The target is ferrous iron transport protein A: MSGWAPGGALVSTVEVTATTVQRGDVIQLGGRACRVMDLFQLPQGAKRLLFESGELLTIHTRTRLAAVRVQRRR

The starting design is a minibinder of 82 residues: MKKKRITKKDKRIARRYARQAWREIKRLGGAILGIYKSPRDFARENAPDYVDYIVAIVKEEDPDVDEDELRDFIRSELEKLI

Here is the predicted structure of the unmutated complex.
């Protein structure tokens, strides 16, 4: 589901993979909403996500995760 | 020499990374339940990727390991944890 915010921003739930995940995406880890701060490429198409919390998560080529994304048009 | 049997060291490395993978999967609870039926279902669907990743790690230390034997071992370890 998506919703509009002031200024034309779209806040939506998106499905992300190792190739589509972006800095700023919010992922639920252990019941906490964690924002992706940085991404690192690993062998075999894997991606390591560094969250603002300091947590790390490695995802692989078939991994699909639900994320919340803010998209700006302006 | 092209292949050699999986060693105790190879198994130790594989177990370590299999346990790490499971810990990360358990943390994904909310992130996967809208897509997968359960963390177990996620693990089963994604198992081939975890196996490939762990094989690559073990081969960094033991490049001549029998890859088929190693894959079977890793699959067995993941099934035990799930």

The site on the target spans several strands and their adjoining loops. The strands carry hydrophobic residues such as Leu29, Phe51 and Leu57 along with the charged Arg48 and Glu55, while a polar loop runs from His60 to Arg64. All structures and binding effects here are model predictions, and experiments might show something different.

What does Y50W, in the binder's second helix, do to the starting design?

Prediction: The design is about as likely to bind as before, by the model. Tryptophan offers a broader aromatic surface than tyrosine, but neither version can be placed on the target with confidence. The starting design remains the running best.

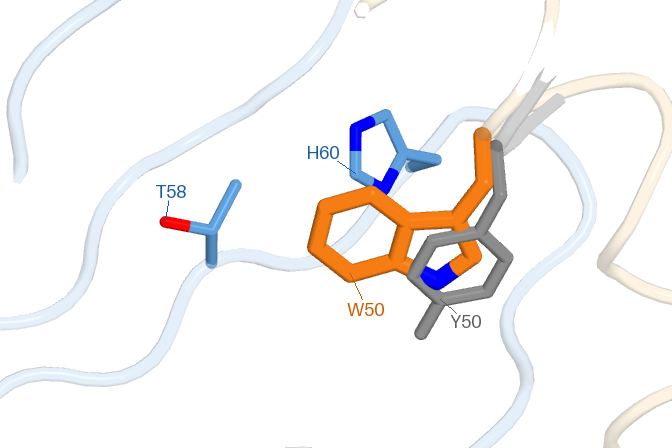
Y50W is shown with target Thr58 and His60, with the old side chain in gray, the new one in orange and target residues in blue. The close-ups each come from a single predicted structure, whose polar contacts are dashed; the discussion ignores those that don't recur across predictions.

How does R27N, in the first helix, compare?

Prediction: Binding is expected to be weaker, and Arg27 stays. The mutation trades a long, positive side chain for a short, neutral one. With no reliable placement for either design, contacts cannot explain the difference.

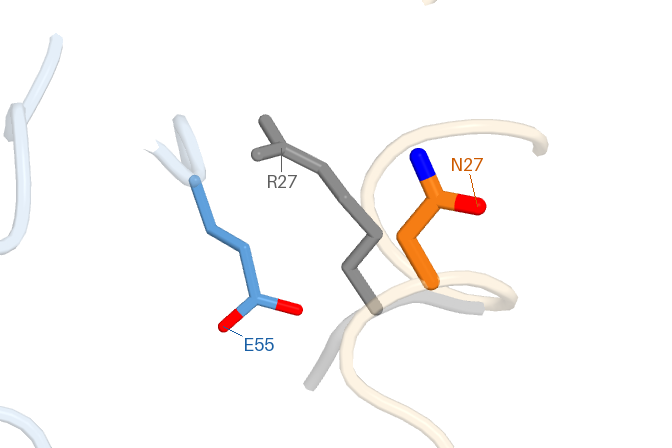
R27N is shown with target Glu55, the old binder laid onto the new pose.

What about E24N, also in the first helix?

Prediction: The modelled likelihood of binding is essentially unchanged. The shorter, uncharged Asn24 rests against target Leu57, where the starting design has no dependable placement. That contact brings no overall advantage, and the mutation is not kept.

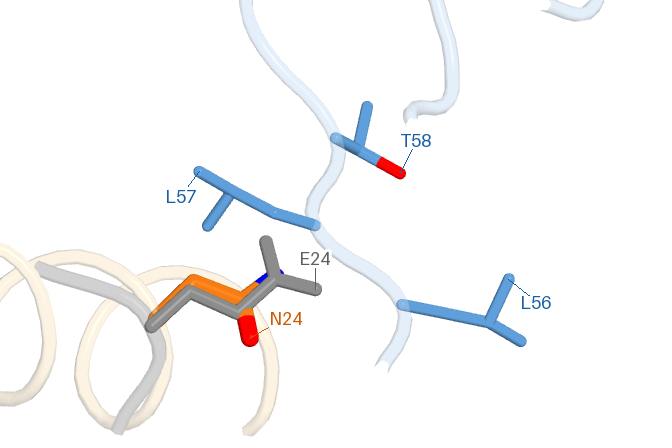
E24N is shown with target Leu56, Leu57 and Thr58.

What happens when A21G in the first helix is combined with E45M and Y50W in the second?

Prediction: This design is far more likely to bind, by the model, and becomes the running best. The binder now takes a defined position, with its Trp50 against target His60, a pairing that suits two flat rings. Neither Gly21 nor Met45 holds a steady contact with the target. Since Y50W alone makes little difference, the gain seems to need at least one of the other mutations, but their shares cannot be separated.

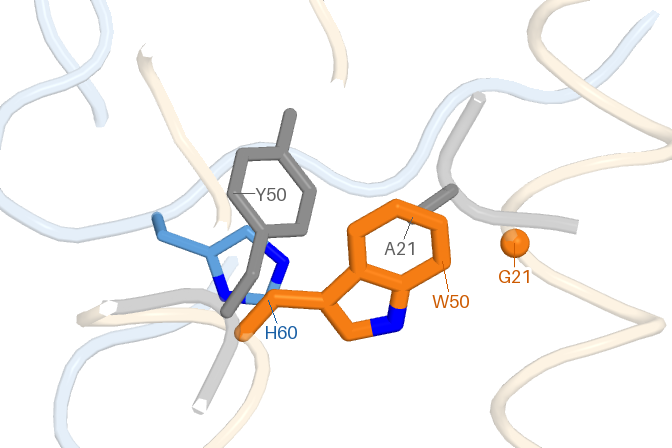
Y50W and A21G are shown with target His60.

With those mutations in place, what does I32G do in the loop after the first helix?

Prediction: The design is predicted to bind more tightly and is the new running best. Ile32 only grazes target Gln28 and Leu29, whereas Gly32 forms a backbone-to-backbone hydrogen bond with target Gly30. The binder's Ala31 gives up its own bond to that residue. Glycine allows backbone shapes that a branched isoleucine resists, which may let the loop meet the target with less strain.

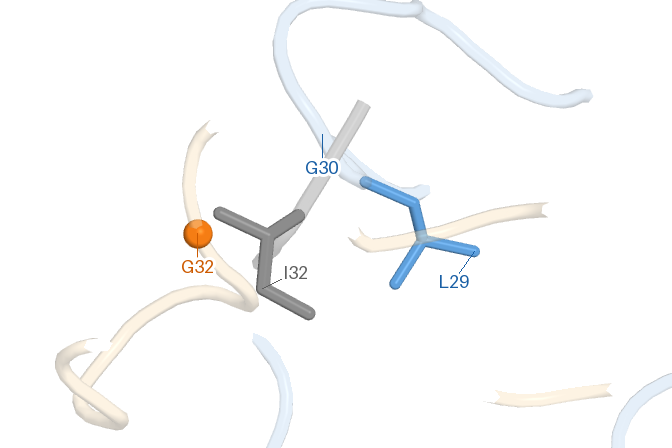
I32G is shown with target Leu29 and Gly30.

How does Y36I, farther along that loop, affect binding?

Prediction: Binding is predicted to be much weaker, so Tyr36 stays. Tyrosine forms a hydrogen bond to the backbone of target Arg64, while isoleucine has no hydroxyl and finds no lasting contact. The binder also loses Ile35's packing against target Arg64, Asn46's bond to the Thr63 backbone and Arg27's salt bridge to Glu55. Tyr36 thus appears to steady the interface well beyond its own position.

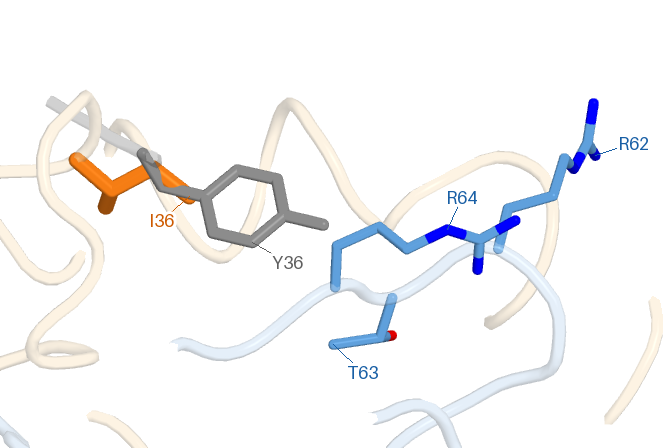
Y36I is shown with target Arg62, Thr63 and Arg64.

What follows from W50F, which exchanges one aromatic residue for another?

Prediction: By the model, the design is far less likely to bind, and Trp50 is retained. Phenylalanine only brushes target His60, against which tryptophan packs. The binder's Asn46 loses its bond to the target's Thr63 backbone, Pro48 leaves target Arg62, and Arg27's salt bridge to target Glu55 goes. The smaller ring probably covers too little of the histidine to keep this helix seated.

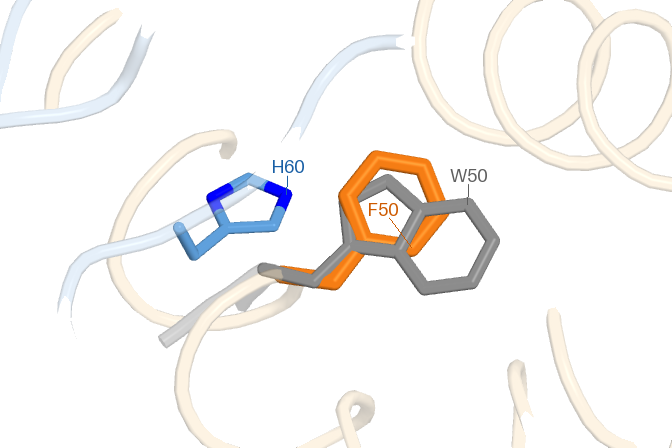
W50F is shown with target His60.

What if L28W in the first helix, Y36E in the loop and P48E in the second helix come together?

Prediction: The model makes binding much less likely, and none is kept. In the running best, Leu28 lies against target Leu29, Phe51, Glu55 and Leu57, Tyr36 bonds to the target's Arg64 backbone, and Pro48 rests on target Arg62. The new design has no trustworthy placement. Tryptophan may crowd the hydrophobic patch, and glutamates may be poor substitutes for the two rings, but no single mutation can be blamed.

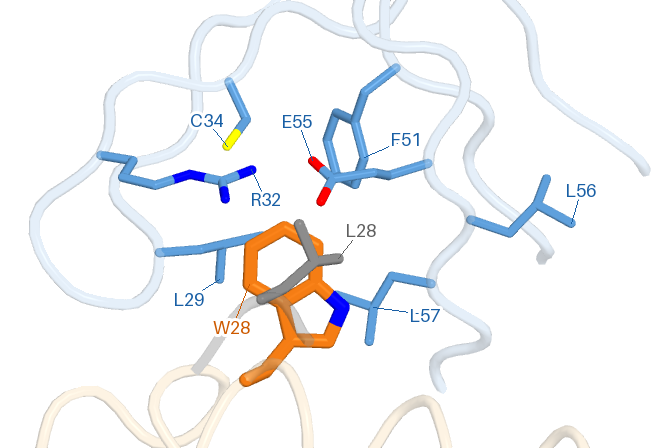
L28W is shown with target residues including Leu29, Phe51, Glu55 and Leu57.

How does the binder's loop respond to G32H?

Prediction: The design is expected to bind more weakly, so Gly32 stays. Histidine keeps the backbone hydrogen bond with target Gly30, so the contacts do not account for the drop. That glycine fares better than both histidine and isoleucine suggests this position benefits from flexibility or a lack of bulk.

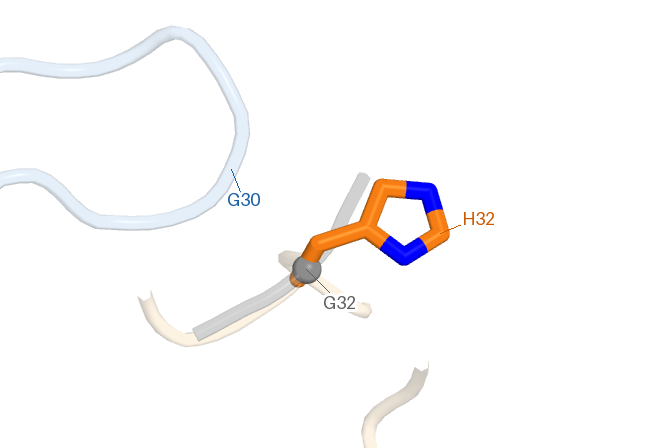
G32H is shown with target Gly30.

What is the effect of W50G, in the second helix?

Prediction: Much weaker binding is predicted, and the running best stands. Glycine hardly reaches target His60, and the binder again loses Asn46's bond to the target's Thr63 backbone and Pro48's contact with target Arg62. The resemblance to W50F points to missing ring surface as the likely cause, though glycine may also loosen the helix.

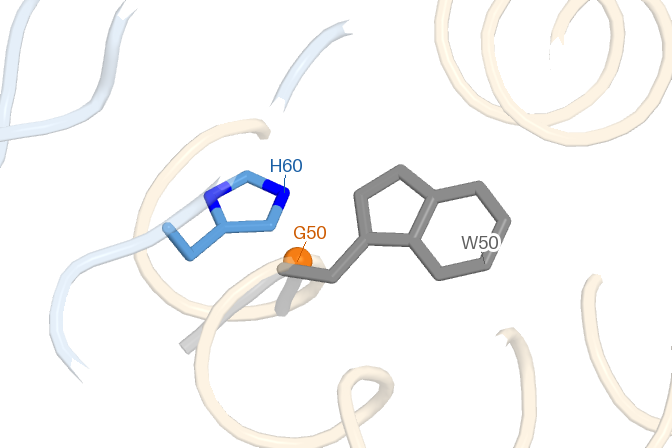
W50G is shown with target His60.

What does N46Y do, about a turn earlier in that helix?

Prediction: This design is far less likely to bind, by the model, and is set aside. Asn46 packs against target Thr63 and hydrogen-bonds to both its backbone and its side chain. Tyrosine lies against target His60 instead. Also lost are the contacts of binder Ile35 and Pro48 with target Arg64 and Arg62, and Asp49's hydrogen bond to target Thr61. A compact amide that both donates and accepts hydrogen bonds seems to fit this polar loop better than a large ring.

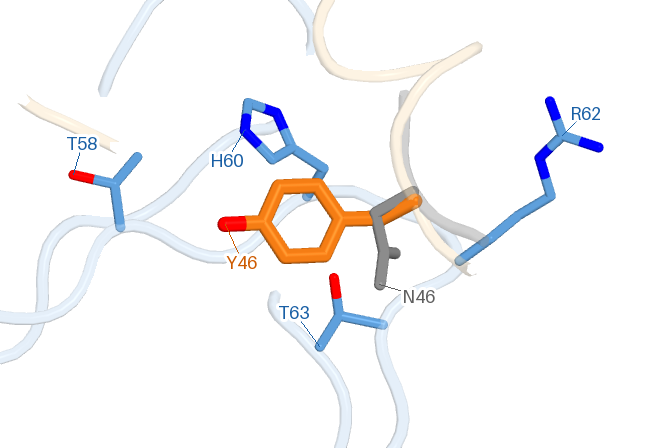
N46Y is shown with target Thr58, His60, Arg62 and Thr63.

How do E24H and L28G in the first helix fare alongside A31L in the loop?

Prediction: Binding becomes much less likely in the model, and all three are dropped. Glu24 in the running best forms a salt bridge with target Arg48, hydrogen-bonds to Thr58 and lies along Leu56 and Leu57, while binder Ala31 just skims target Gly30. After the mutations, the binder's position is uncertain. Histidine lacks the negative charge and glycine removes Leu28's hydrophobic side chain; either could matter, as could the added bulk at position 31.

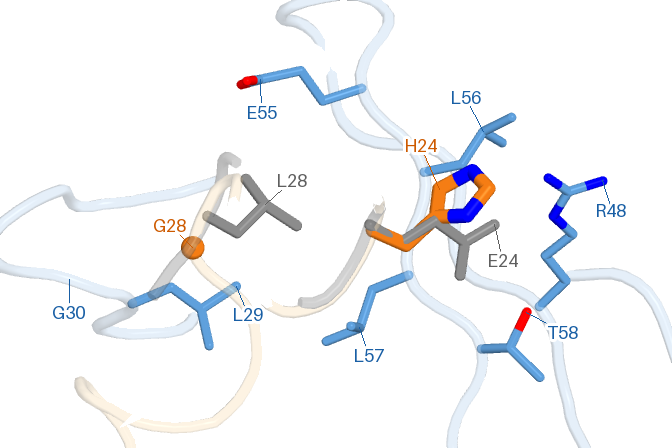
L28G and E24H are shown with target residues including Leu29, Arg48, Leu57 and Thr58, the variant laid onto the earlier design's pose.

What comes of changing both helices with E24Q, L28M and N46S?

Prediction: The design is far less likely to bind, by the model, so the running best is unchanged. It cannot be placed reliably, although each replacement resembles the original. Glutamine lacks the charge that pairs with target Arg48, methionine presents a different shape to target Leu29 and Phe51, and serine has less reach toward target Thr63. Any of these, or their sum, could be responsible.

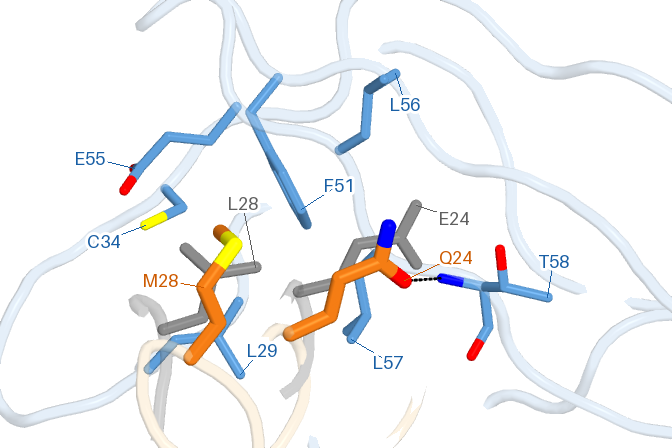
L28M and E24Q are shown with target residues including Leu29, Phe51, Leu57 and Thr58.

What does L28K do on its own?

Prediction: It is predicted to make the design bind much more weakly, and Leu28 stays. Lysine preserves the packing against target Leu29 and Leu57 and the backbone bond to Gly30, and adds a hydrogen bond to the Leu56 backbone. However, it no longer packs against target Phe51 or Glu55. The binder also loses Arg27's salt bridge to Glu55 and Pro48's contact with target Arg62. The extra hydrogen bond probably cannot repay the cost of putting a charge on a largely hydrophobic patch.

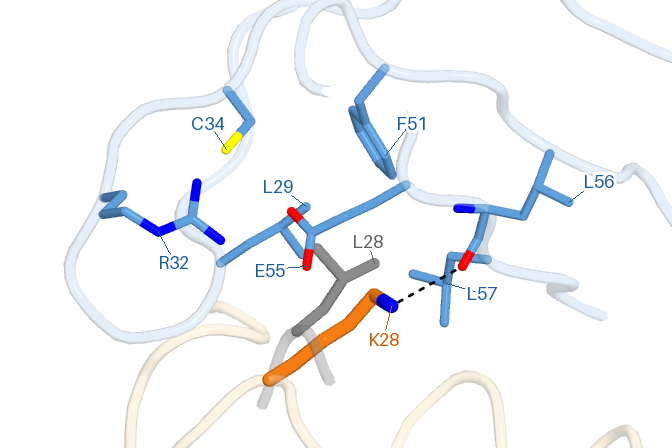
L28K is shown with target residues including Leu29, Phe51, Glu55, Leu56 and Leu57.

What happens with G32I in the loop plus M45E and W50Y in the second helix?

Prediction: Far weaker binding is expected, and these reversions to the starting residues are not kept. The binder shifts on the target. Ile32 grazes target Leu65 in place of glycine's bond to Gly30, Glu45 forms a salt bridge with target Arg64 where methionine only brushes Arg62, and Tyr50 still meets target His60. Binder Arg27 and Ala31 gain backbone bonds to target Gly30 and Ala66, and Leu28 reaches target Leu65. Meanwhile, binder Glu24 loses its salt bridge to Arg48, its packing against Leu56 and a hydrogen bond to Thr58. The new contacts apparently do not compensate. Only A21G remains from the earlier gains, so it is not enough by itself to reproduce them.

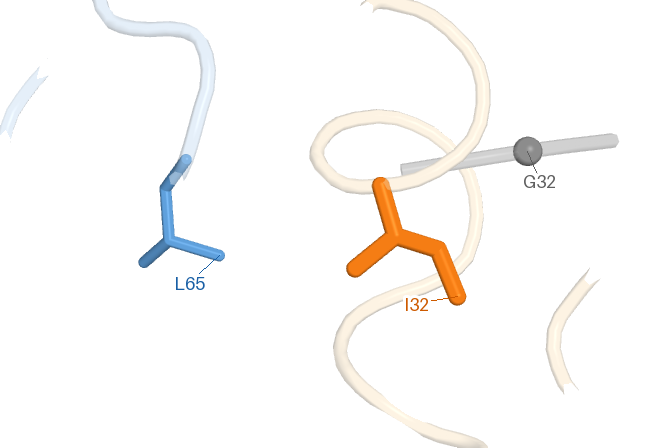
G32I is shown with target Leu65, the old binder laid onto the new pose.

How does A47L, in the second helix, compare with the running best?

Prediction: The design is predicted to bind more tightly, and Leu47 is kept. Neither alanine nor leucine has a steady contact with the target here, so direct contacts give no explanation. The larger hydrophobic side chain may improve packing within the binder, supporting the stretch that carries Asn46, Asp49 and Trp50.

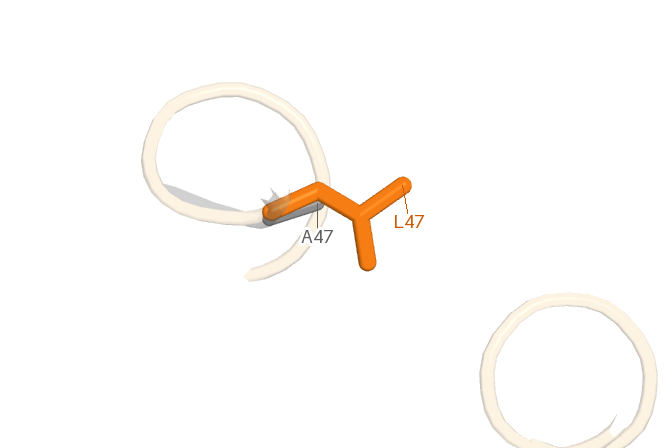
A47L is shown with no target residue close enough to be drawn.

The best design overall carries A21G, I32G, E45M, A47L and Y50W. By the model, it is far more likely to bind than the starting design, and its interface is predicted with confidence.

Its sequence is: MKKKRITKKDKRIARRYARQGWREIKRLGGAGLGIYKSPRDFARMNLPDWVDYIVAIVKEEDPDVDEDELRDFIRSELEKLI

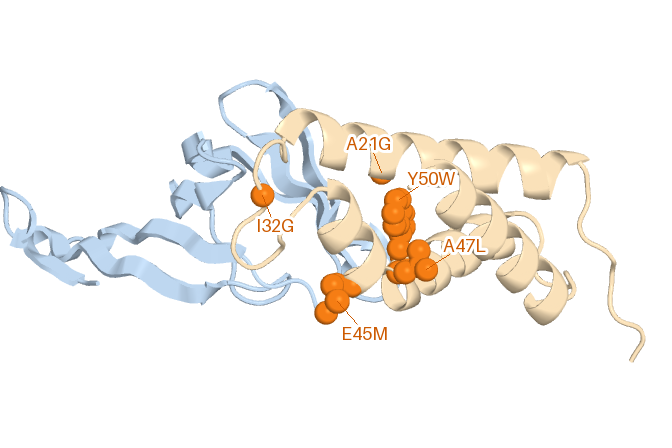
The whole final complex is shown with the target in pale blue, the binder in pale orange and side chains that differ from the start as orange spheres.

What does this target want from a binder?

Along the first helix, the predictions favor an acidic Glu24 facing target Arg48 and Thr58, and a medium-sized hydrophobic Leu28 on the patch around target Leu29, Phe51 and Leu57. The case for Glu24 is less direct, since it rests on modelled contacts and combined mutations. In the binder's loop, they favor a flexible Gly32 whose backbone meets target Gly30, and Tyr36 reaching the backbone of target Arg64.

Along the second helix, they favor the small amide of Asn46 at target Thr63 and the broad ring of Trp50 at target His60. In the final model, binder Asp49 adds a salt bridge to target Arg62, and Tyr53 lies against target Leu42, Pro43, Ala46 and His60, though neither is varied. Leucine is preferred to alanine at binder position 47, despite having no steady target contact.

The predictions argue against lysine at binder position 28, bulk at 32, isoleucine at 36, a large ring at 46, and phenylalanine or glycine at 50. They also favor keeping the existing network of contacts over adding a hydrogen bond or salt bridge at its expense.